The target is a putative quinol monooxygenase from Azonexus sp.

Target sequence: MFVLMVELEAVPELAGELEQLLHELVEIAAHEPGVHFYAVQRDREHAARFMLCEFYADQLAWQAHLVNAPVHARLKHFERLLAVPPRVVQCDALAATPWRV

Starting nanobody, numbered sequentially: QVQLQESGGGLVQAGGSLRLSCAASGSWRSILFFDWDRQAPGKQRELVATITKSGVTKYADSVKGRFTISRDNAKNTVYLQMNSLKPEDTAVYYCNAYAGGFTRTNLDYWGQGTQVTVSS

Modelled complex:
Amino acid sequence: MFVLMVELEAVPELAGELEQLLHELVEIAAHEPGVHFYAVQRDREHAARFMLCEFYADQLAWQAHLVNAPVHARLKHFERLLAVPPRVVQCDALAATPWRV
Amino acid sequence: QVQLQESGGGLVQAGGSLRLSCAASGSWRSILFFDWDRQAPGKQRELVATITKSGVTKYADSVKGRFTISRDNAKNTVYLQMNSLKPEDTAVYYCNAYAGGFTRTNLDYWGQGTQVTVSS
């Protein structure tokens, strides 16, 4: 399983637009077979900073997500919306609890 | 860092062909996909074609069957072969490379564009 841990910081005036775009990415990812989990969180101490946890079956599933047309179109907005370059850490999954619903 | 330089634009008559090149320098192997986008005067920039690191291609409907995106890893170059050109294809064509923003790097990189003009 291929995992991304992502920190995004919006231009403060554009934080609402970034949040909306991230909600749309979650909705798209929910229908992508190679995406096992895709979550967006807001930093409780920094309203314009968001944290993402992205779990893919493998790196090919991640590439498929990036070039999926509705995702691909939205990726081109990030440079305008971000105040600083993102922090992205690629991870291998080691262990997790079962999800409780 | 990745730097992109487009070339191969110019003036061509309708029905003609052009081949655009996008030469990449720097961290070519870190690039996940390349796009060709275009922007006509007074219009928004639109996606024309995509090629992934693994060689998967995608095209806008308006260019399917006429345009072909390809890559040459030995030359660090992406191409757009444009056949059966129409006046509607007149635009500035931009190369875009998406790296995903690893380790506080840019999400993507853009070239400066090359003009394509198709006369009727």

All structures and binding effects here are computed, not measured.

Q: In the starting binder, the first parent, CDR1's F33 rests against target L66, H72 and L75, while CDR3's F102 grazes target V88 and Q90. Are the swaps F33N and F102N expected to enhance or reduce affinity?

A: They are expected to reduce it greatly. The variant cannot be placed reliably on the target. Small, polar asparagine probably cannot replace a ring on a largely hydrophobic patch, and F33 has more to lose.

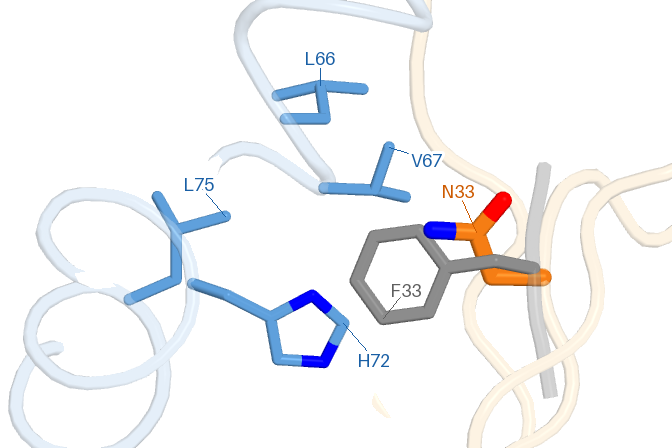
F33N near target L66, V67, H72 and L75, with the old side chain gray, the new one orange and target residues blue. The close-ups each come from a single predicted structure, whose polar contacts are dashed; some don't hold up in repeat predictions, and the text doesn't count them.

Q: Binder T50 (CDR2) touches target H72, S54 (CDR2) brushes target Q63, and N96 (CDR3) hydrogen-bonds to target K76. Do T50A, S54T and N96R help or hurt predicted binding?

A: They hurt, and no dependable pose emerges. Arginine would put positive charge beside the target's lysine, and alanine offers the histidine less surface. Either could contribute.

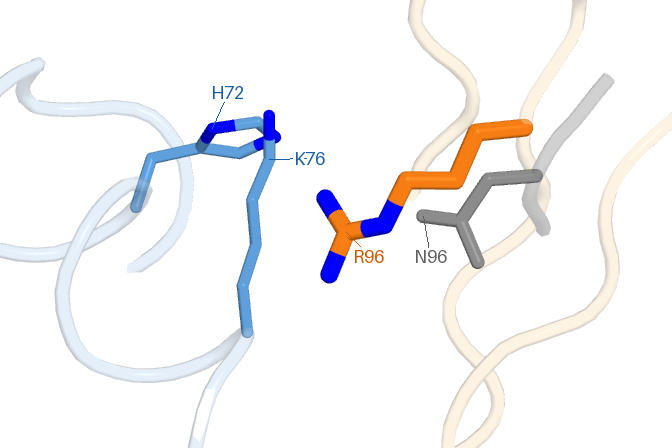
N96R with target H72 and K76.

Q: Binder L32 (CDR1) leans on target W62. In CDR3, T103 skims target V88, and R104 salt-bridges to target E7, hydrogen-bonds to P85's backbone and touches R87. Is my colleague right that L32M, T103L and R104I weaken predicted binding?

A: Yes. The binding mode becomes uncertain. Isoleucine cannot make arginine's polar contacts, a plausible cost, though this trial cannot separate the swaps.

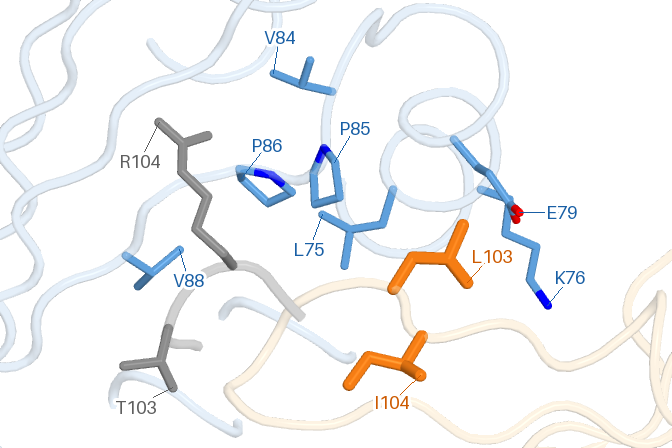
R104I and T103L near target L75, K76, E79, P85, P86 and V88.

Q: Binder L32 covers target W62, and F33 meets target L66, H72 and L75. Should L32H with F33S raise or lower predicted affinity?

A: It drops sharply, leaving no trustworthy pose. Making both neighbors polar probably strips CDR1 of the hydrophobic surface that seats it against the target's helices.

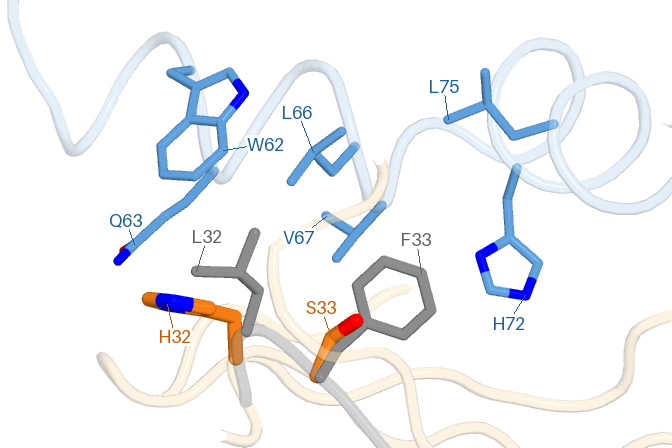
F33S and L32H near target W62, L66, H72 and L75.

Q: Binder L32 contacts target W62, and CDR3's D108 sits close to another acid, target E79. Do L32I and D108S help or hurt modelled binding?

A: They help, and this variant becomes the parent. I32 keeps the W62 contact, while S108 hydrogen-bonds to E79. Relief of charge repulsion is a likely reason, although neither swap is tested alone. Binder T52 and S54 also gain hydrogen bonds to target Q63, while binder K58 loses one and Y98 loses packing.

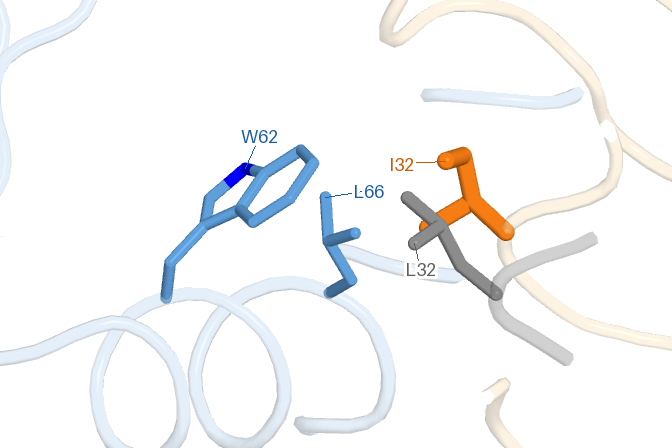
L32I with target W62 and L66.

Q: Binder F33 lies on target L66, H72 and L75. In CDR3, T105 grazes target P85, and L107 nestles against target F78, E79 and P86. Would you agree that F33H, T105Y and L107I give poorer predicted binding?

A: Yes, far poorer, with no reliable placement. Histidine keeps a ring but is smaller and more polar, and isoleucine's earlier branch may fit L107's niche badly.

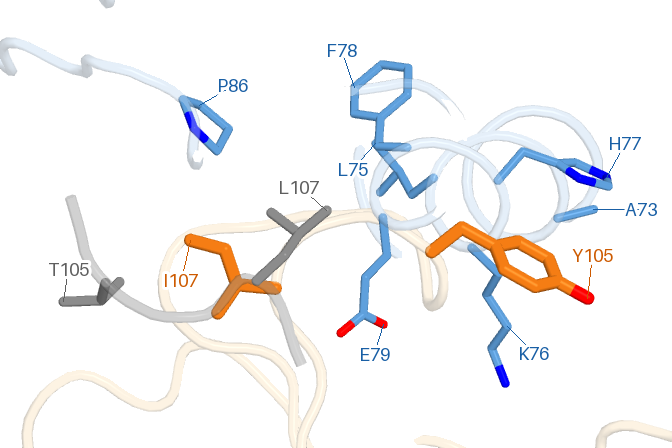
L107I and T105Y near target L75, K76, F78, E79 and P86.

Q: In this parent, binder R104 makes a backbone-to-backbone hydrogen bond with target P86, and T105 has slight contact with target P85. Are R104Q and T105I expected to enhance or reduce affinity?

A: They are expected to reduce it. Both new residues merely brush P85, and the backbone bond disappears. Binder F33 and L47 also lose contact with target L66 and H72, respectively. Since glutamine could make the same backbone bond, the loop may have shifted.

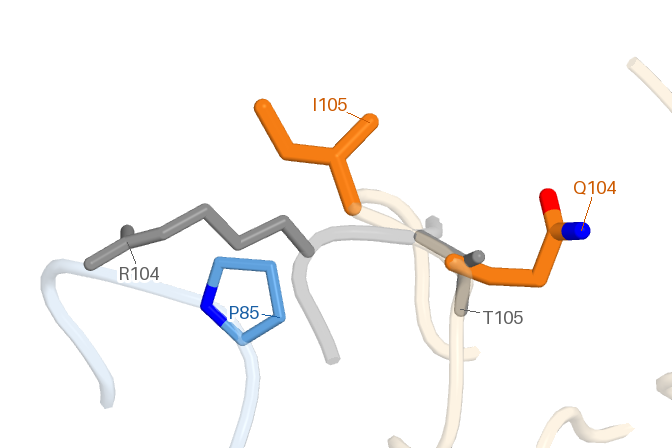
R104Q and T105I beside target P85.

Q: In CDR2, binder K53 skims target Q63 and K58 rests on target V67. CDR3's Y98 lightly touches target L75 and F78. Do K53Q, K58N and Y98F help or hurt predicted binding?

A: They help, and all carry forward. N58 keeps the V67 packing and hydrogen-bonds to its backbone, perhaps because a short amide is easier to position than a flexible lysine. Q53 and F98 remain marginal contacts. Binder V56 gains packing on target V67, and F102 on target W62 and V88, so the benefit may be distributed.

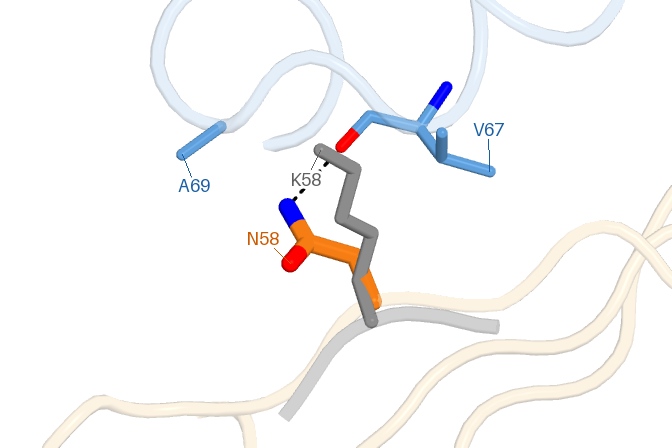
K58N with target V67 and A69.

Q: Binder S54 hydrogen-bonds to target Q63 through side chain and backbone, while CDR3's G101 grazes target P86, R87 and V88. My colleague expects S54L with G101P to bind more poorly. Do the predictions agree?

A: No, predicted binding is comparable, so the parent stays. L54 keeps the backbone bond and lies across target Q59, L60 and Q63, while P101 meets target P86 and V88. These gains may be offset by the lost serine bond and binder F33's departure from target L66.

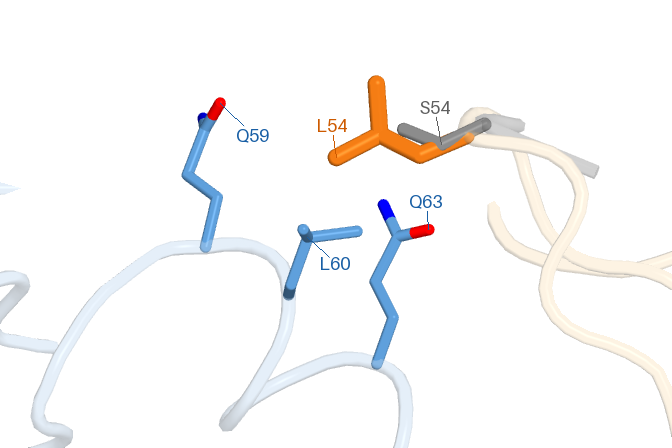
S54L with target Q59, L60 and Q63.

Q: In CDR3, binder G100 brushes target P86 and V88, and F102 sits against target W62, V88 and Q90. Are G100S and F102L expected to enhance or reduce affinity?

A: Neither, and the parent is retained. S100 presses on V88, while L102 only skims target V88 and V89. Binder R104 regains its salt bridge to target E7, possibly compensating for the missing ring.

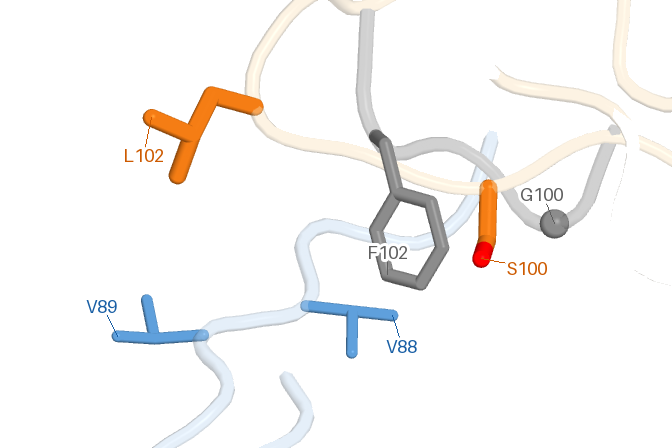
F102L and G100S near target V88 and V89.

Q: Binder R29 (CDR1) and T103 (CDR3) have no lasting target contact, and S54 hydrogen-bonds to target Q63. Do R29N, S54L and T103D help or hurt computed binding?

A: They help, giving a new parent. L54 packs against target Q59 and Q63 and keeps the backbone bond, while N29 and D103 stay unengaged. S54L brought no net gain alongside G101P, so either proline masked its benefit or the other swaps here act indirectly. The contacts cannot decide.

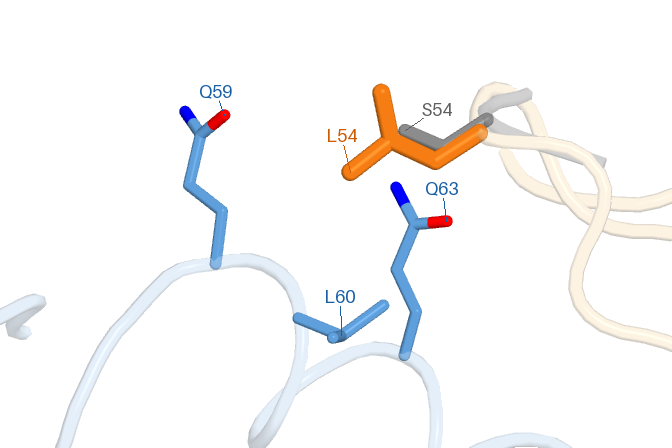
S54L beside target Q59, L60 and Q63.

Q: Binder T52 (CDR2) touches and hydrogen-bonds to target Q63, F102 contacts target W62 and V88, and S108 hydrogen-bonds to target E79. Is it true that T52S, F102V and S108H weaken predicted binding?

A: Yes. S52 preserves both interactions, but V102 loses steady contact and H108 only grazes target L75, K76 and E79. The CDR3 swaps are the likelier cause, with valine too short and histidine apparently unable to replace serine's bond.

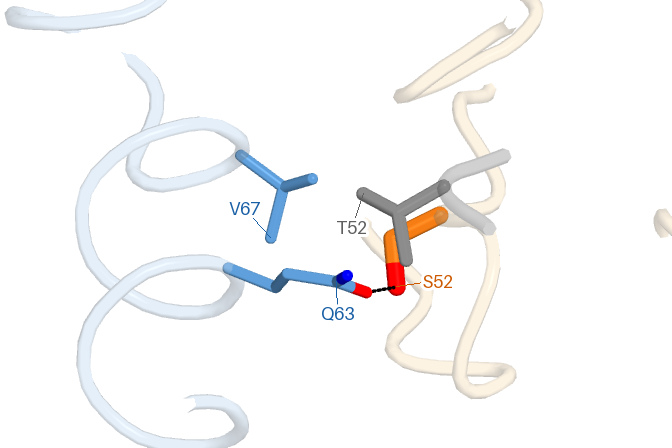
T52S with target Q63 and V67.

Q: Binder T57 (CDR2) lightly touches target V67, and S108 hydrogen-bonds to target E79. Are T57W and S108I expected to enhance or reduce affinity?

A: They are expected to enhance it, and both join the parent. I108 lies against target K76 and E79, and binder N96 recovers its hydrogen bond to K76. W57 remains peripheral. Lysine and glutamate have hydrocarbon stems, and covering them may be worth more than serine's bond, though W57 could contribute too.

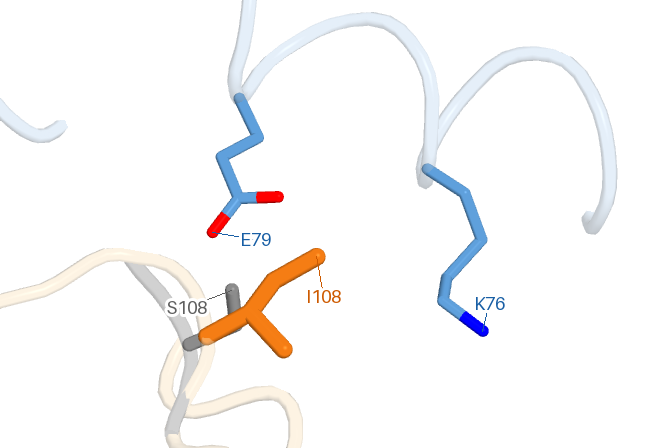
S108I with target K76 and E79.

Q: Binder F33 rests on target L66 and H72. D35 (CDR1) touches and hydrogen-bonds to H72 and salt-bridges to target K76, while L107 contacts target F78, E79 and P86. Do F33Y, D35E and L107K help or hurt predicted binding?

A: They hurt greatly. Y33 loses L66, E35 keeps its polar bonds but not its packing, and K107 disengages. Binder T50, V56 and N96 lose contacts too. Charge probably suits L107's hydrophobic niche poorly, and the longer side chains at 33 and 35 may crowd H72.

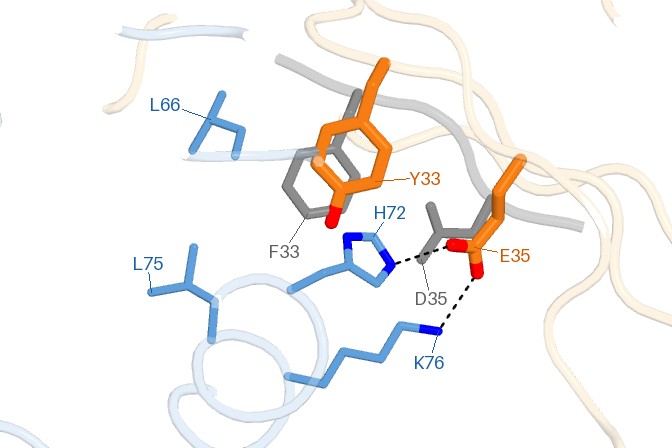
D35E and F33Y near target L66, H72, L75 and K76.

Q: Binder F33 meets target L66 and H72, R104 skims target P85, and I108 covers target K76 and E79. My colleague suspects F33L, R104W and I108K lower predicted affinity. Your opinion?

A: The predicted loss is large, and the pose shifts. L33 keeps its partners and W104 reaches target F78 and P86, but K108 has no stable contact, and binder D35 and T50 lose their packing on H72. Tryptophan may displace the loop, or lysine may be repelled by K76.

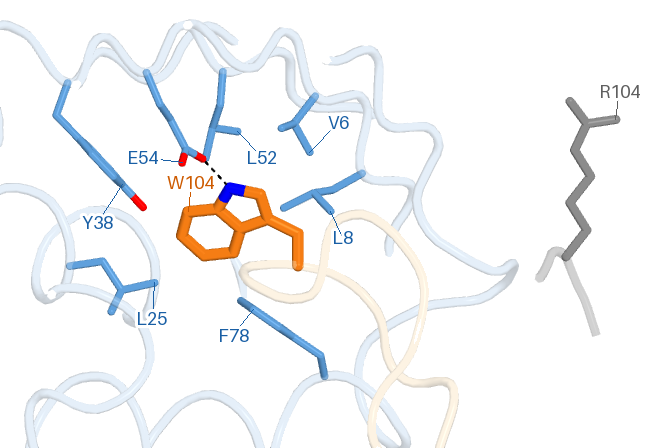
R104W with target V6, L8, L25, Y38, L52, E54 and F78.

Q: Binder V56 (CDR2) contacts target Q63 and V67, F102 lies on target V88 and Q90, and T105 brushes target P85. Are V56F, F102W and T105L expected to enhance or reduce affinity?

A: Neither, so the parent stands. F56 adds target L60 and A64, W102 adds target W62, and L105 stays marginal. Binder L54 and N58 lose some packing, suggesting that extra bulk partly displaces existing contacts.

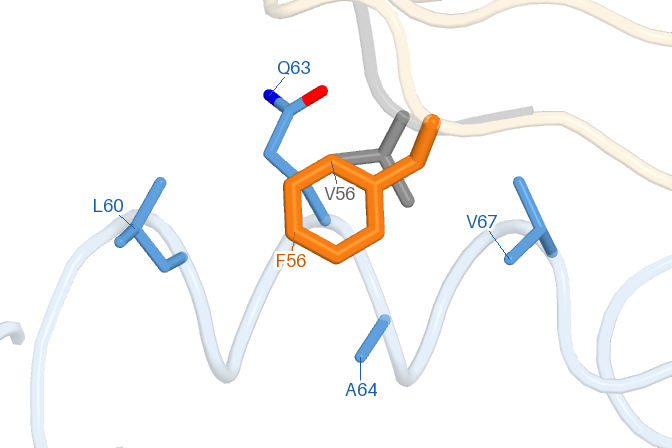
V56F with target L60, Q63, A64 and V67.

The best design carries R29N, L32I, K53Q, S54L, T57W, K58N, Y98F, T103D and D108I. It is predicted to bind far better than the start, with a confidently modelled interface.

Final sequence: QVQLQESGGGLVQAGGSLRLSCAASGSWNSIIFFDWDRQAPGKQRELVATITQLGVWNYADSVKGRFTISRDNAKNTVYLQMNSLKPEDTAVYYCNAFAGGFDRTNLIYWGQGTQVTVSS

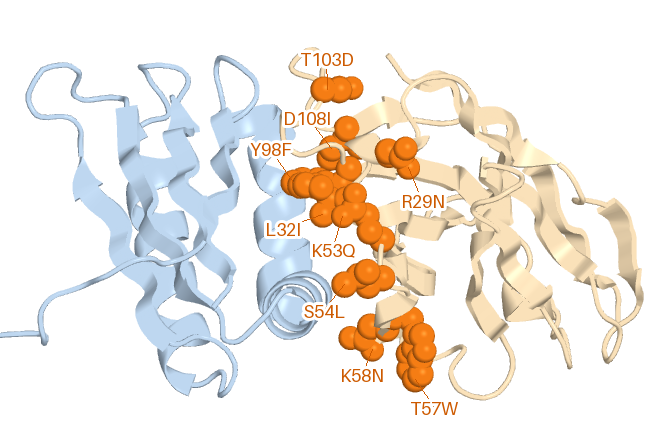
The final complex, with the target pale blue, the binder pale orange and side chains that differ from the start as orange spheres.

The predictions favor a binder that grips the target's helices with both hydrophobic and polar contacts. Binder F33 covers target L66 and H72, with I32 on target W62. Every variant replacing F33 fares far worse, though always with other swaps present. Binder D35, D37 and N96 supply acids and an amide for target K76, while D35, L47 and T50 surround target H72.

In CDR2, the favored arrangement has T52 hydrogen-bonding to target Q63, hydrophobic L54 and V56 along that helix, and N58 bonding to target V67's backbone. In CDR3, it has leucine at 107 against target F78 and P86, a sizeable hydrophobic residue at 102 near target V88, and an uncharged one, preferably isoleucine, at 108 over target K76 and E79.

The predictions argue against polar replacements in CDR1's hydrophobic pair, positive charge facing target K76, an acid beside target E79, and charge at binder position 107. Replacing binder R104 also appears risky, and extra bulk at the edges brings no assured gain. Because the swaps come in groups, each of these preferences is an inference.